# Nanobody substitutions against ferrous iron transport protein A

The target is ferrous iron transport protein A from an Omnitrophica bacterium.

Target sequence: MRFRFRGNPVKNTCDNILPLAKLKVGQKGVVAYLQTANRQRLQKIMAMGILPGKTITLLQKFPSYVFQVGLSQFAVDRELAEAIILQDVDRIN

Starting nanobody, numbered sequentially rather than by an antibody scheme: QVQLVESVGGLVQPGDSLRLSCAASGPNFNSYSMAWFRQVPGKEREFVSHIIRRRAIAYADSVEGRFTISRDSAKRTVYLQMNTLAPEDTAAYYCAARRLRFFIVILPDAFDSWGQGTLVTVSS

All structures and binding changes here are computed predictions, not measurements.

## 1. I104W

I104W reduced predicted binding. In the starting design, CDR3 residue I104 lay against target Y33 and Q35, while its backbone hydrogen-bonded to target L34 and T36. The variant could not be placed reliably, perhaps because the bulky indole crowded this close backbone pairing.

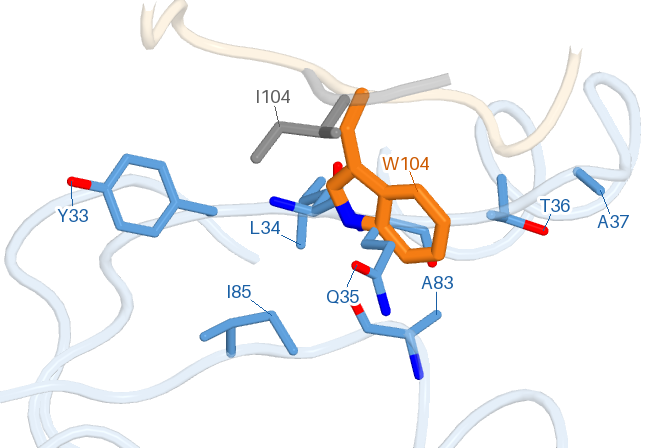
I104W overlaid on the earlier pose near target Y33, L34, Q35 and T36, with the old side chain gray, the new one orange and target residues blue. Each close-up shows one of several predicted models, with close polar atoms joined by dashes; the discussion ignores those that don't recur across predictions.

## 2. R54N/F102I

R54N/F102I underperformed in silico and left the binding mode uncertain. R54 in CDR2 had only grazed target D15, whereas F102 in CDR3 had covered target V31, A32, Y33, L34, L51 and P52. Losing that broad aromatic surface was the likelier cause, although the pair did not separate the effects.

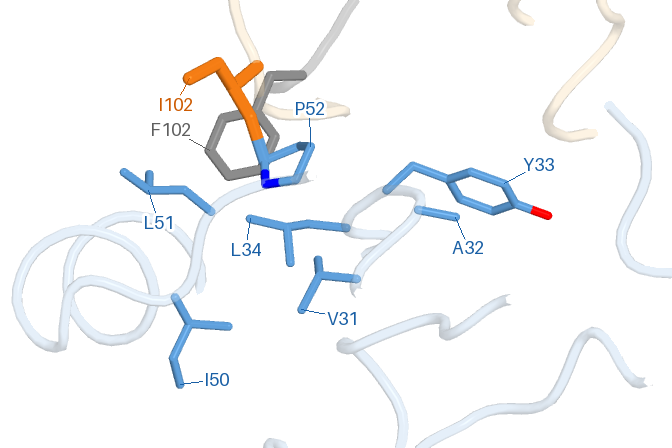
F102I beside target V31, A32, Y33, L34, L51 and P52.

## 3. I52L

Predicted binding was weaker with I52L. This CDR2 isoleucine had rested on target Y33, and the leucine variant had no dependable pose. Leucine is similarly hydrophobic but branches farther from the backbone, suggesting that shape mattered here.

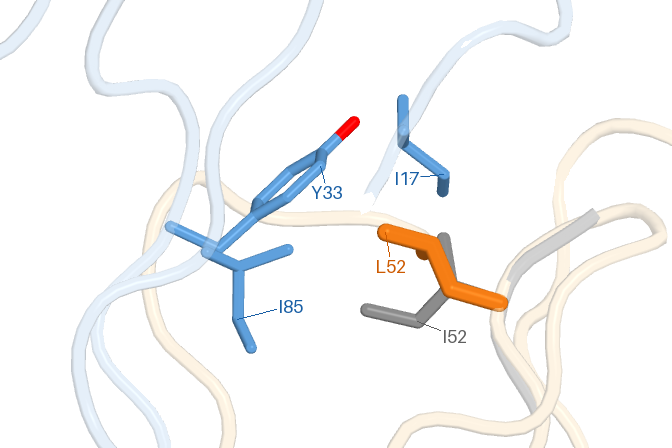
I52L overlaid on the earlier pose near target I17, Y33 and I85.

## 4. R54N/I104W

R54N/I104W was expected to hurt, and its placement was uncertain. It removed a CDR2 arginine at the fringe of target D15 and again put tryptophan where CDR3 met target Y33 and Q35. I104W alone had already lowered predicted binding, so little could be learned about R54N.

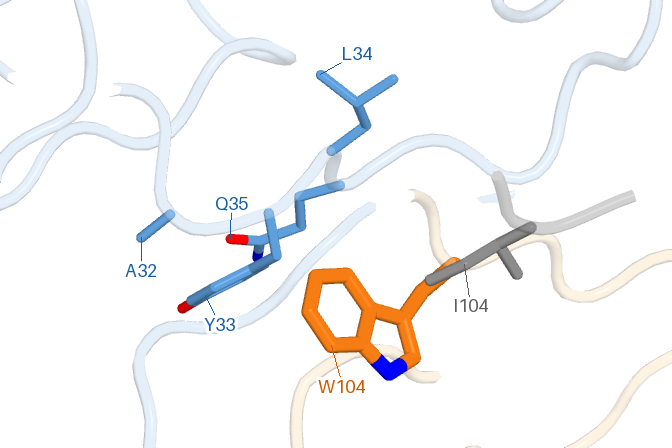
I104W beside target A32, Y33, L34 and Q35.

## 5. Y59P/I106K

Y59P/I106K was predicted to destabilize the complex, and the starting design remained the current lead. Y59 in CDR2 had made no consistent contact, while I106 in CDR3 had leaned on target Q35 and A37 and paired its backbone with target T36. Proline might have distorted the nanobody, or charged lysine might have suited the packing site poorly. No trustworthy pose emerged to distinguish these explanations.

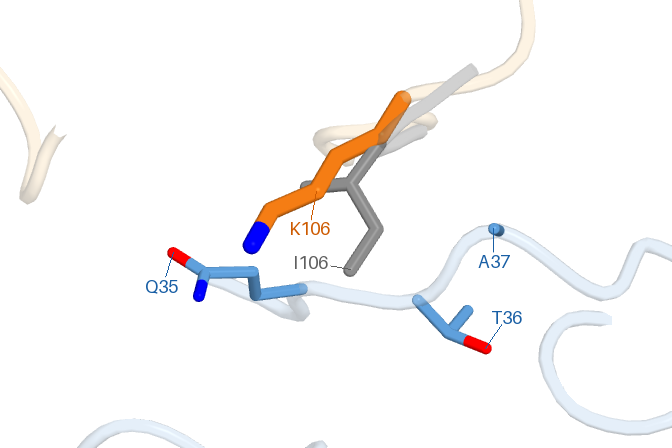
I106K beside target Q35, T36 and A37.

## 6. F103V

F103V greatly improved predicted binding and became the current lead. The CDR3 phenylalanine had touched target L34 and the helical residues L42 and M46, whereas valine touched only L42. Nanobody F102 now reached target M46, and nanobody I104 lost its packing against target Q35. The smaller side chain may have let the loop settle, making room for the neighboring ring.

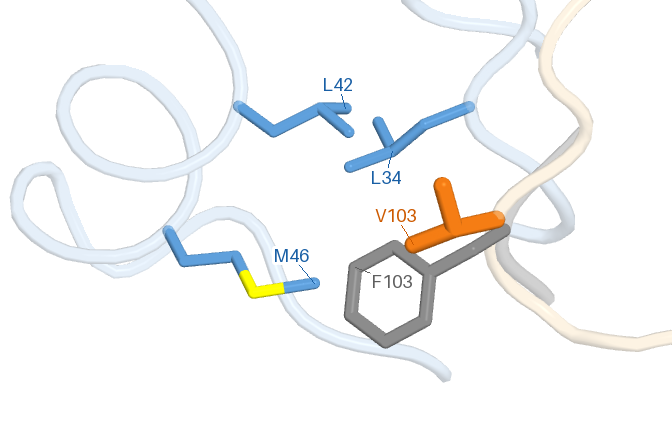
F103V beside target L34, L42 and M46.

## 7. R98Q

With R98Q, predicted binding was stronger, and this variant took over as the current lead. Neither arginine nor glutamine at this CDR3 position touched the target consistently, so the contacts did not explain the gain. Removing a positive charge might have affected the loop's shape or its electrostatics.

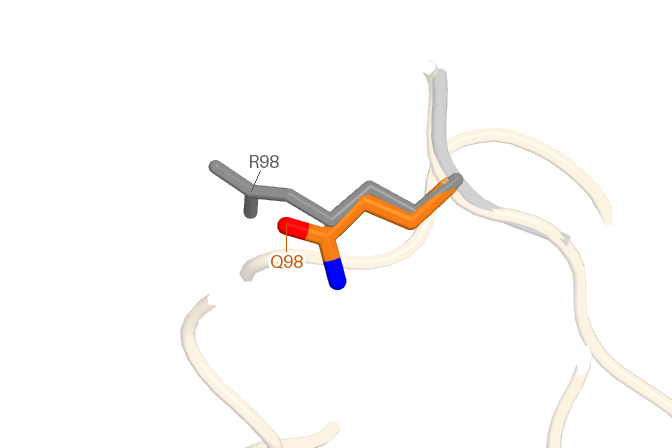
R98Q with the old nanobody overlaid on the new pose and no target residue close enough to draw.

## 8. I104M/L107W

I104M/L107W underperformed the current lead in silico. In CDR3, M104 preserved the packing on target Y33 and the backbone pairing, while W107 stayed against target A37 and added a hydrogen bond to its backbone. Nanobody R53 and V103 gained contact with target Y33 and L34, respectively.

However, target R39 lost both its packing with nanobody V105 and its salt bridge with nanobody D109. Those losses may have outweighed the gains, though neither substitution could be singled out.

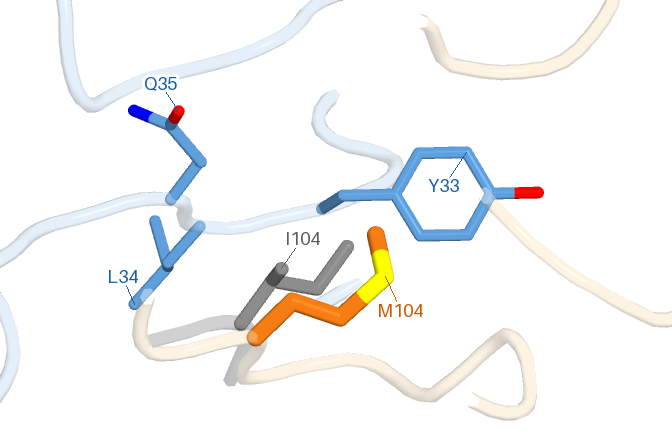
I104M beside target Y33, L34 and Q35.

## 9. A58N/F102V

Predicted binding fell sharply with A58N/F102V, and no reliable pose was found. A58 in CDR2 had merely brushed target Q35, while F102 in CDR3 had spanned a largely hydrophobic patch that now included target M46. Valine was probably too short to cover it, although A58N could have contributed.

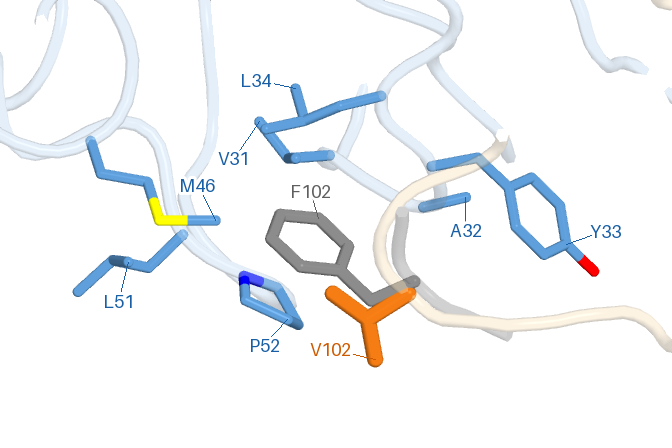
F102V overlaid on the earlier pose near target V31, L34, M46, L51 and P52.

## 10. L107F

L107F was predicted to destabilize the complex severely. The CDR3 leucine had sat against target A37, and the phenylalanine variant could not be positioned with confidence. A rigid ring may have fitted poorly, but size alone was an inadequate explanation, since the larger W107 had been accommodated alongside I104M.

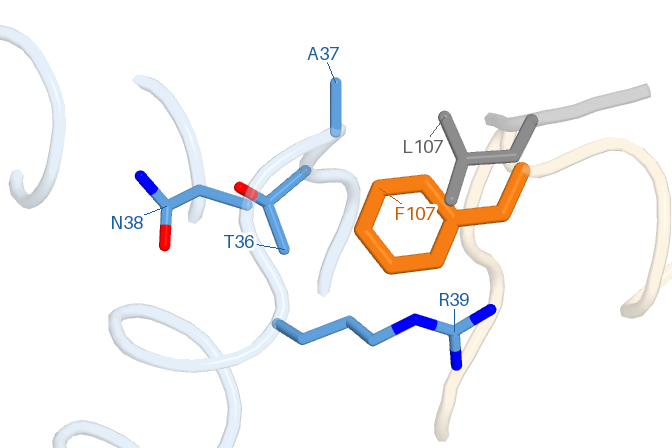
L107F beside target T36, A37, N38 and R39.

## 11. A56K

A56K made predicted binding much weaker. This CDR2 alanine had no regular partner on the target, and the variant's pose was uncertain, so the contacts offered no explanation. Because its neighbors R55 and I57 did touch the target, a long, charged side chain between them may have been hard to fit.

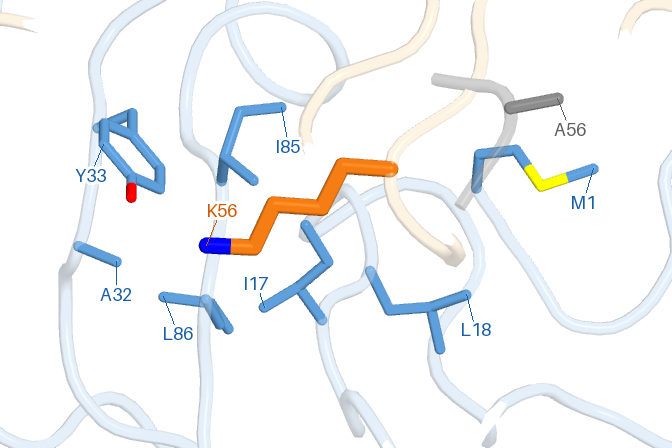
A56K overlaid on the earlier pose near target I17, L18, Y33 and I85.

## 12. R55V/I104N

R55V/I104N outperformed the current lead in silico and replaced it. In CDR2, R55 had packed against target I17 and L18 and hydrogen-bonded to the I17 backbone, whereas valine kept only the packing on I17. In CDR3, N104 gave up packing on target Y33, retained the backbone pairing with target L34 and T36, and added a side-chain hydrogen bond to the L34 backbone.

The small amide may have reinforced the pairing, and valine may have offered a compact partner for target I17. Neither substitution was tested alone, so the gain belonged to the pair.

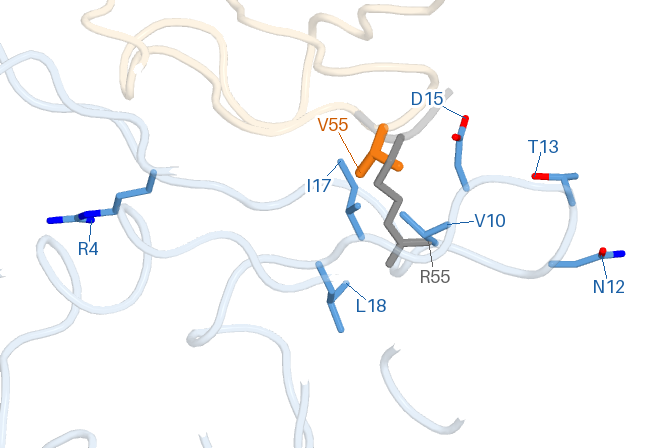
R55V beside target D15, I17 and L18.

## 13. V105D/D109Y

V105D/D109Y was expected to hurt badly. Both CDR3 positions had engaged target R39, V105 through packing and D109 through a salt bridge. Tyrosine could not supply the negative charge, and moving the aspartate to position 105 apparently did not compensate. With the pose uncertain, this remained an inference.

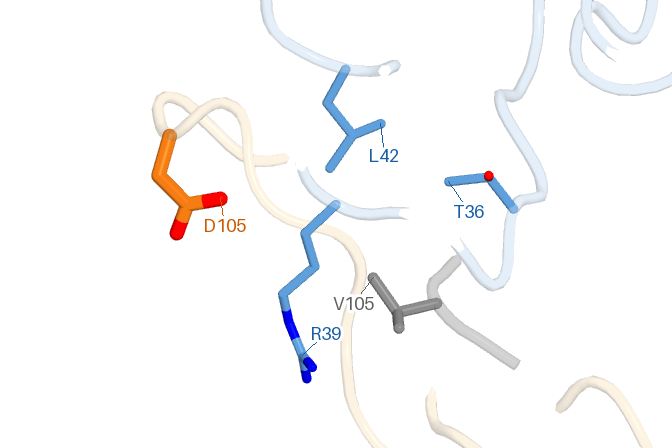
V105D overlaid on the earlier pose near target T36, R39 and L42.

## 14. A58N/N104G

A58N/N104G greatly reduced predicted binding and yielded no convincing pose. Glycine removed the CDR3 amide that had bonded to the target L34 backbone, and its flexibility may have loosened the pairing with target L34 and T36. A58N, at the edge of target Q35, had also appeared in an earlier large loss, so either substitution could have been responsible.

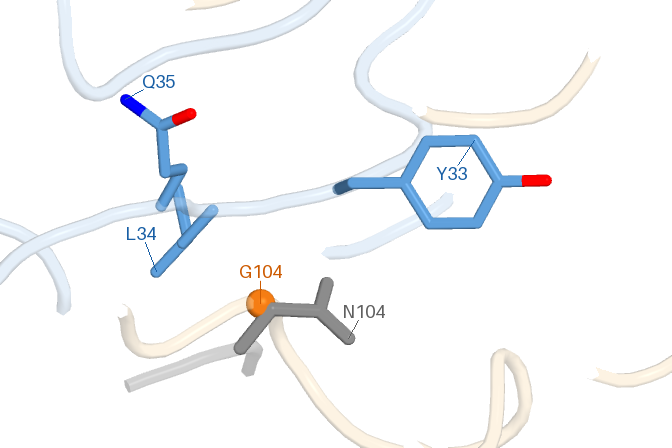
N104G overlaid on the earlier pose near target Y33, L34 and Q35.

## 15. V105A

Predicted binding was reduced by V105A. The CDR3 valine had packed against target R39, but alanine only skimmed target T36 and R39. Nanobody L107 picked up contact with R39, apparently without making up for the lost methyl groups.

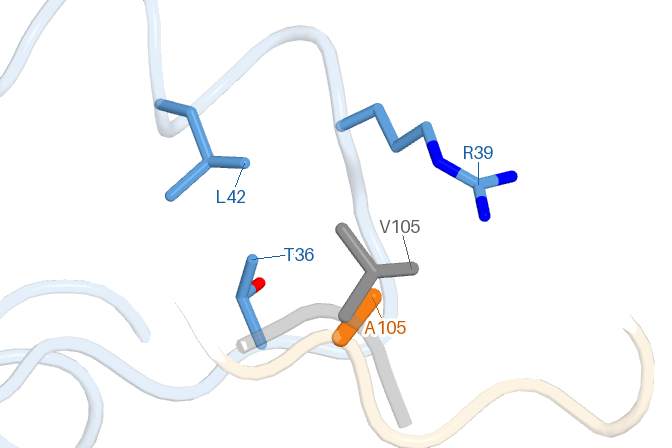
V105A beside target T36, R39 and L42.

## 16. F102V

F102V alone weakened predicted binding substantially. Valine kept the backbone hydrogen bond to target L34 and the packing on P52, but lost packing against target V31, A32, Y33, L34, M46 and L51. Nanobody H50 and I106 also stopped packing on target Q35, as did nanobody V105 on target R39. These wider losses suggested that the ring anchored the surrounding interface.

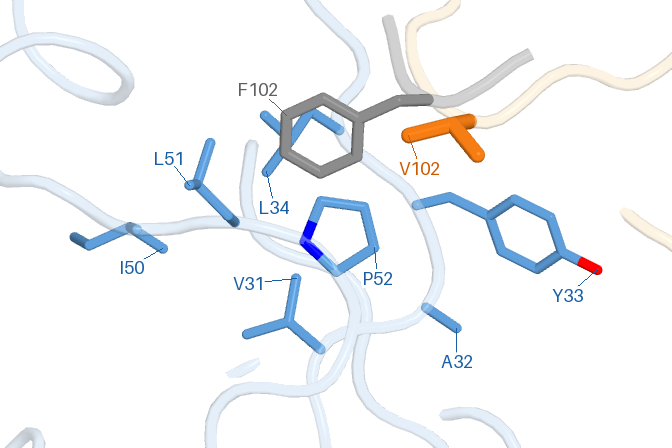
F102V beside target V31, A32, Y33, L34, L51 and P52.

## 17. I52S/Y59K

I52S/Y59K fell far behind the current lead in silico, and the pose shifted. In CDR2, I52 had packed on target I17 and Y33, while serine offered only a hydrogen bond to Y33. Position 59 made no lasting contact before or after. The polar bond was probably a poor exchange for hydrophobic packing, though Y59K may have acted indirectly.

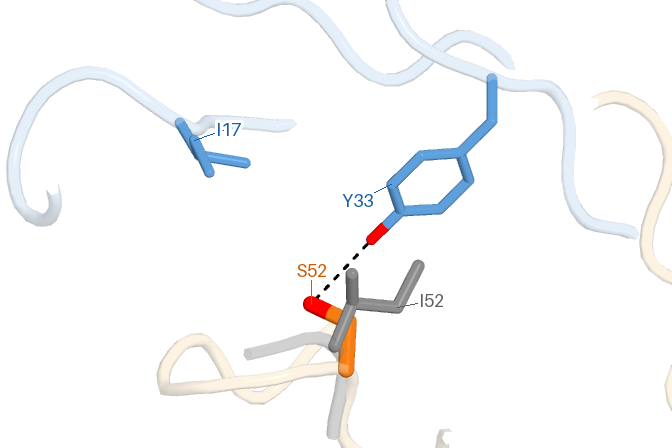
I52S beside target I17 and Y33.

## 18. I52V/R53N

With I52V/R53N, predicted binding was far weaker. In CDR2, the shorter V52 still met target Y33 but no longer reached I17, and N53 lost the arginine's hydrogen bond to target Y33, only grazing I17. Nanobody I57 also lost its packing on target Q35 and I85, and nanobody L100 on target Y33. Shortening both side chains may have loosened the whole CDR2 side of the interface.

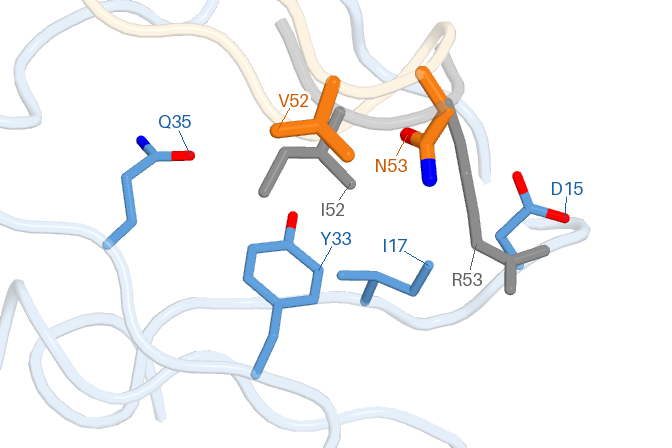
I52V/R53N beside target D15, I17, Y33 and Q35.

## The final design and what the target wants

The best design was variant 12, carrying R55V/R98Q/F103V/I104N. Its predicted binding was far stronger than that of the starting nanobody, and its interface was modelled with confidence.

Final sequence: QVQLVESVGGLVQPGDSLRLSCAASGPNFNSYSMAWFRQVPGKEREFVSHIIRRVAIAYADSVEGRFTISRDSAKRTVYLQMNTLAPEDTAAYYCAAQRLRFVNVILPDAFDSWGQGTLVTVSS

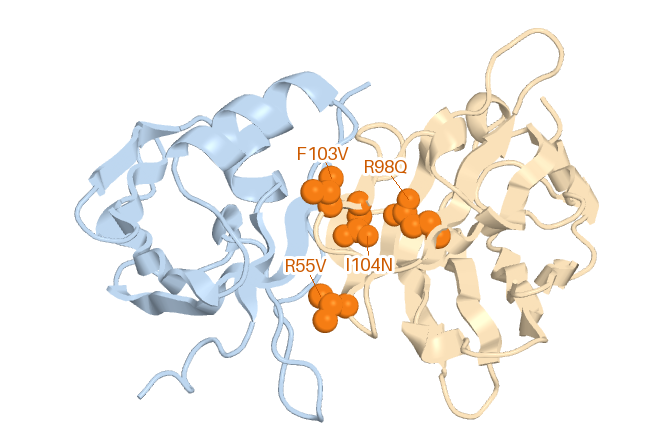
The final complex, with the target pale blue, the nanobody pale orange and the substituted side chains as orange spheres.

The predictions favored a CDR3 whose backbone paired with target L34 and T36 through nanobody positions 102, 104 and 106. Position 102 needed the broad phenylalanine ring over the patch around target L34, M46 and L51, with a compact valine at 103 against target L42. Asparagine suited 104, at least alongside V55. Target R39 was best served by nanobody V105 for packing and D109 for charge, and target A37 by nanobody I106 and L107.

In CDR2, the predictions favored I52 against target I17 and Y33, R53 hydrogen-bonding to target Y33, and H50 and I57 at target Q35. Away from direct contact, they preferred glutamine to arginine at nanobody position 98.

Among nanobody substitutions, they argued against shrinking F102 or V105, replacing I52, or introducing tryptophan at 104, phenylalanine at 107 or lysine at 56. New hydrogen bonds did not rescue variants that gave up the contacts at target R39 or the packing around target I17 and Y33.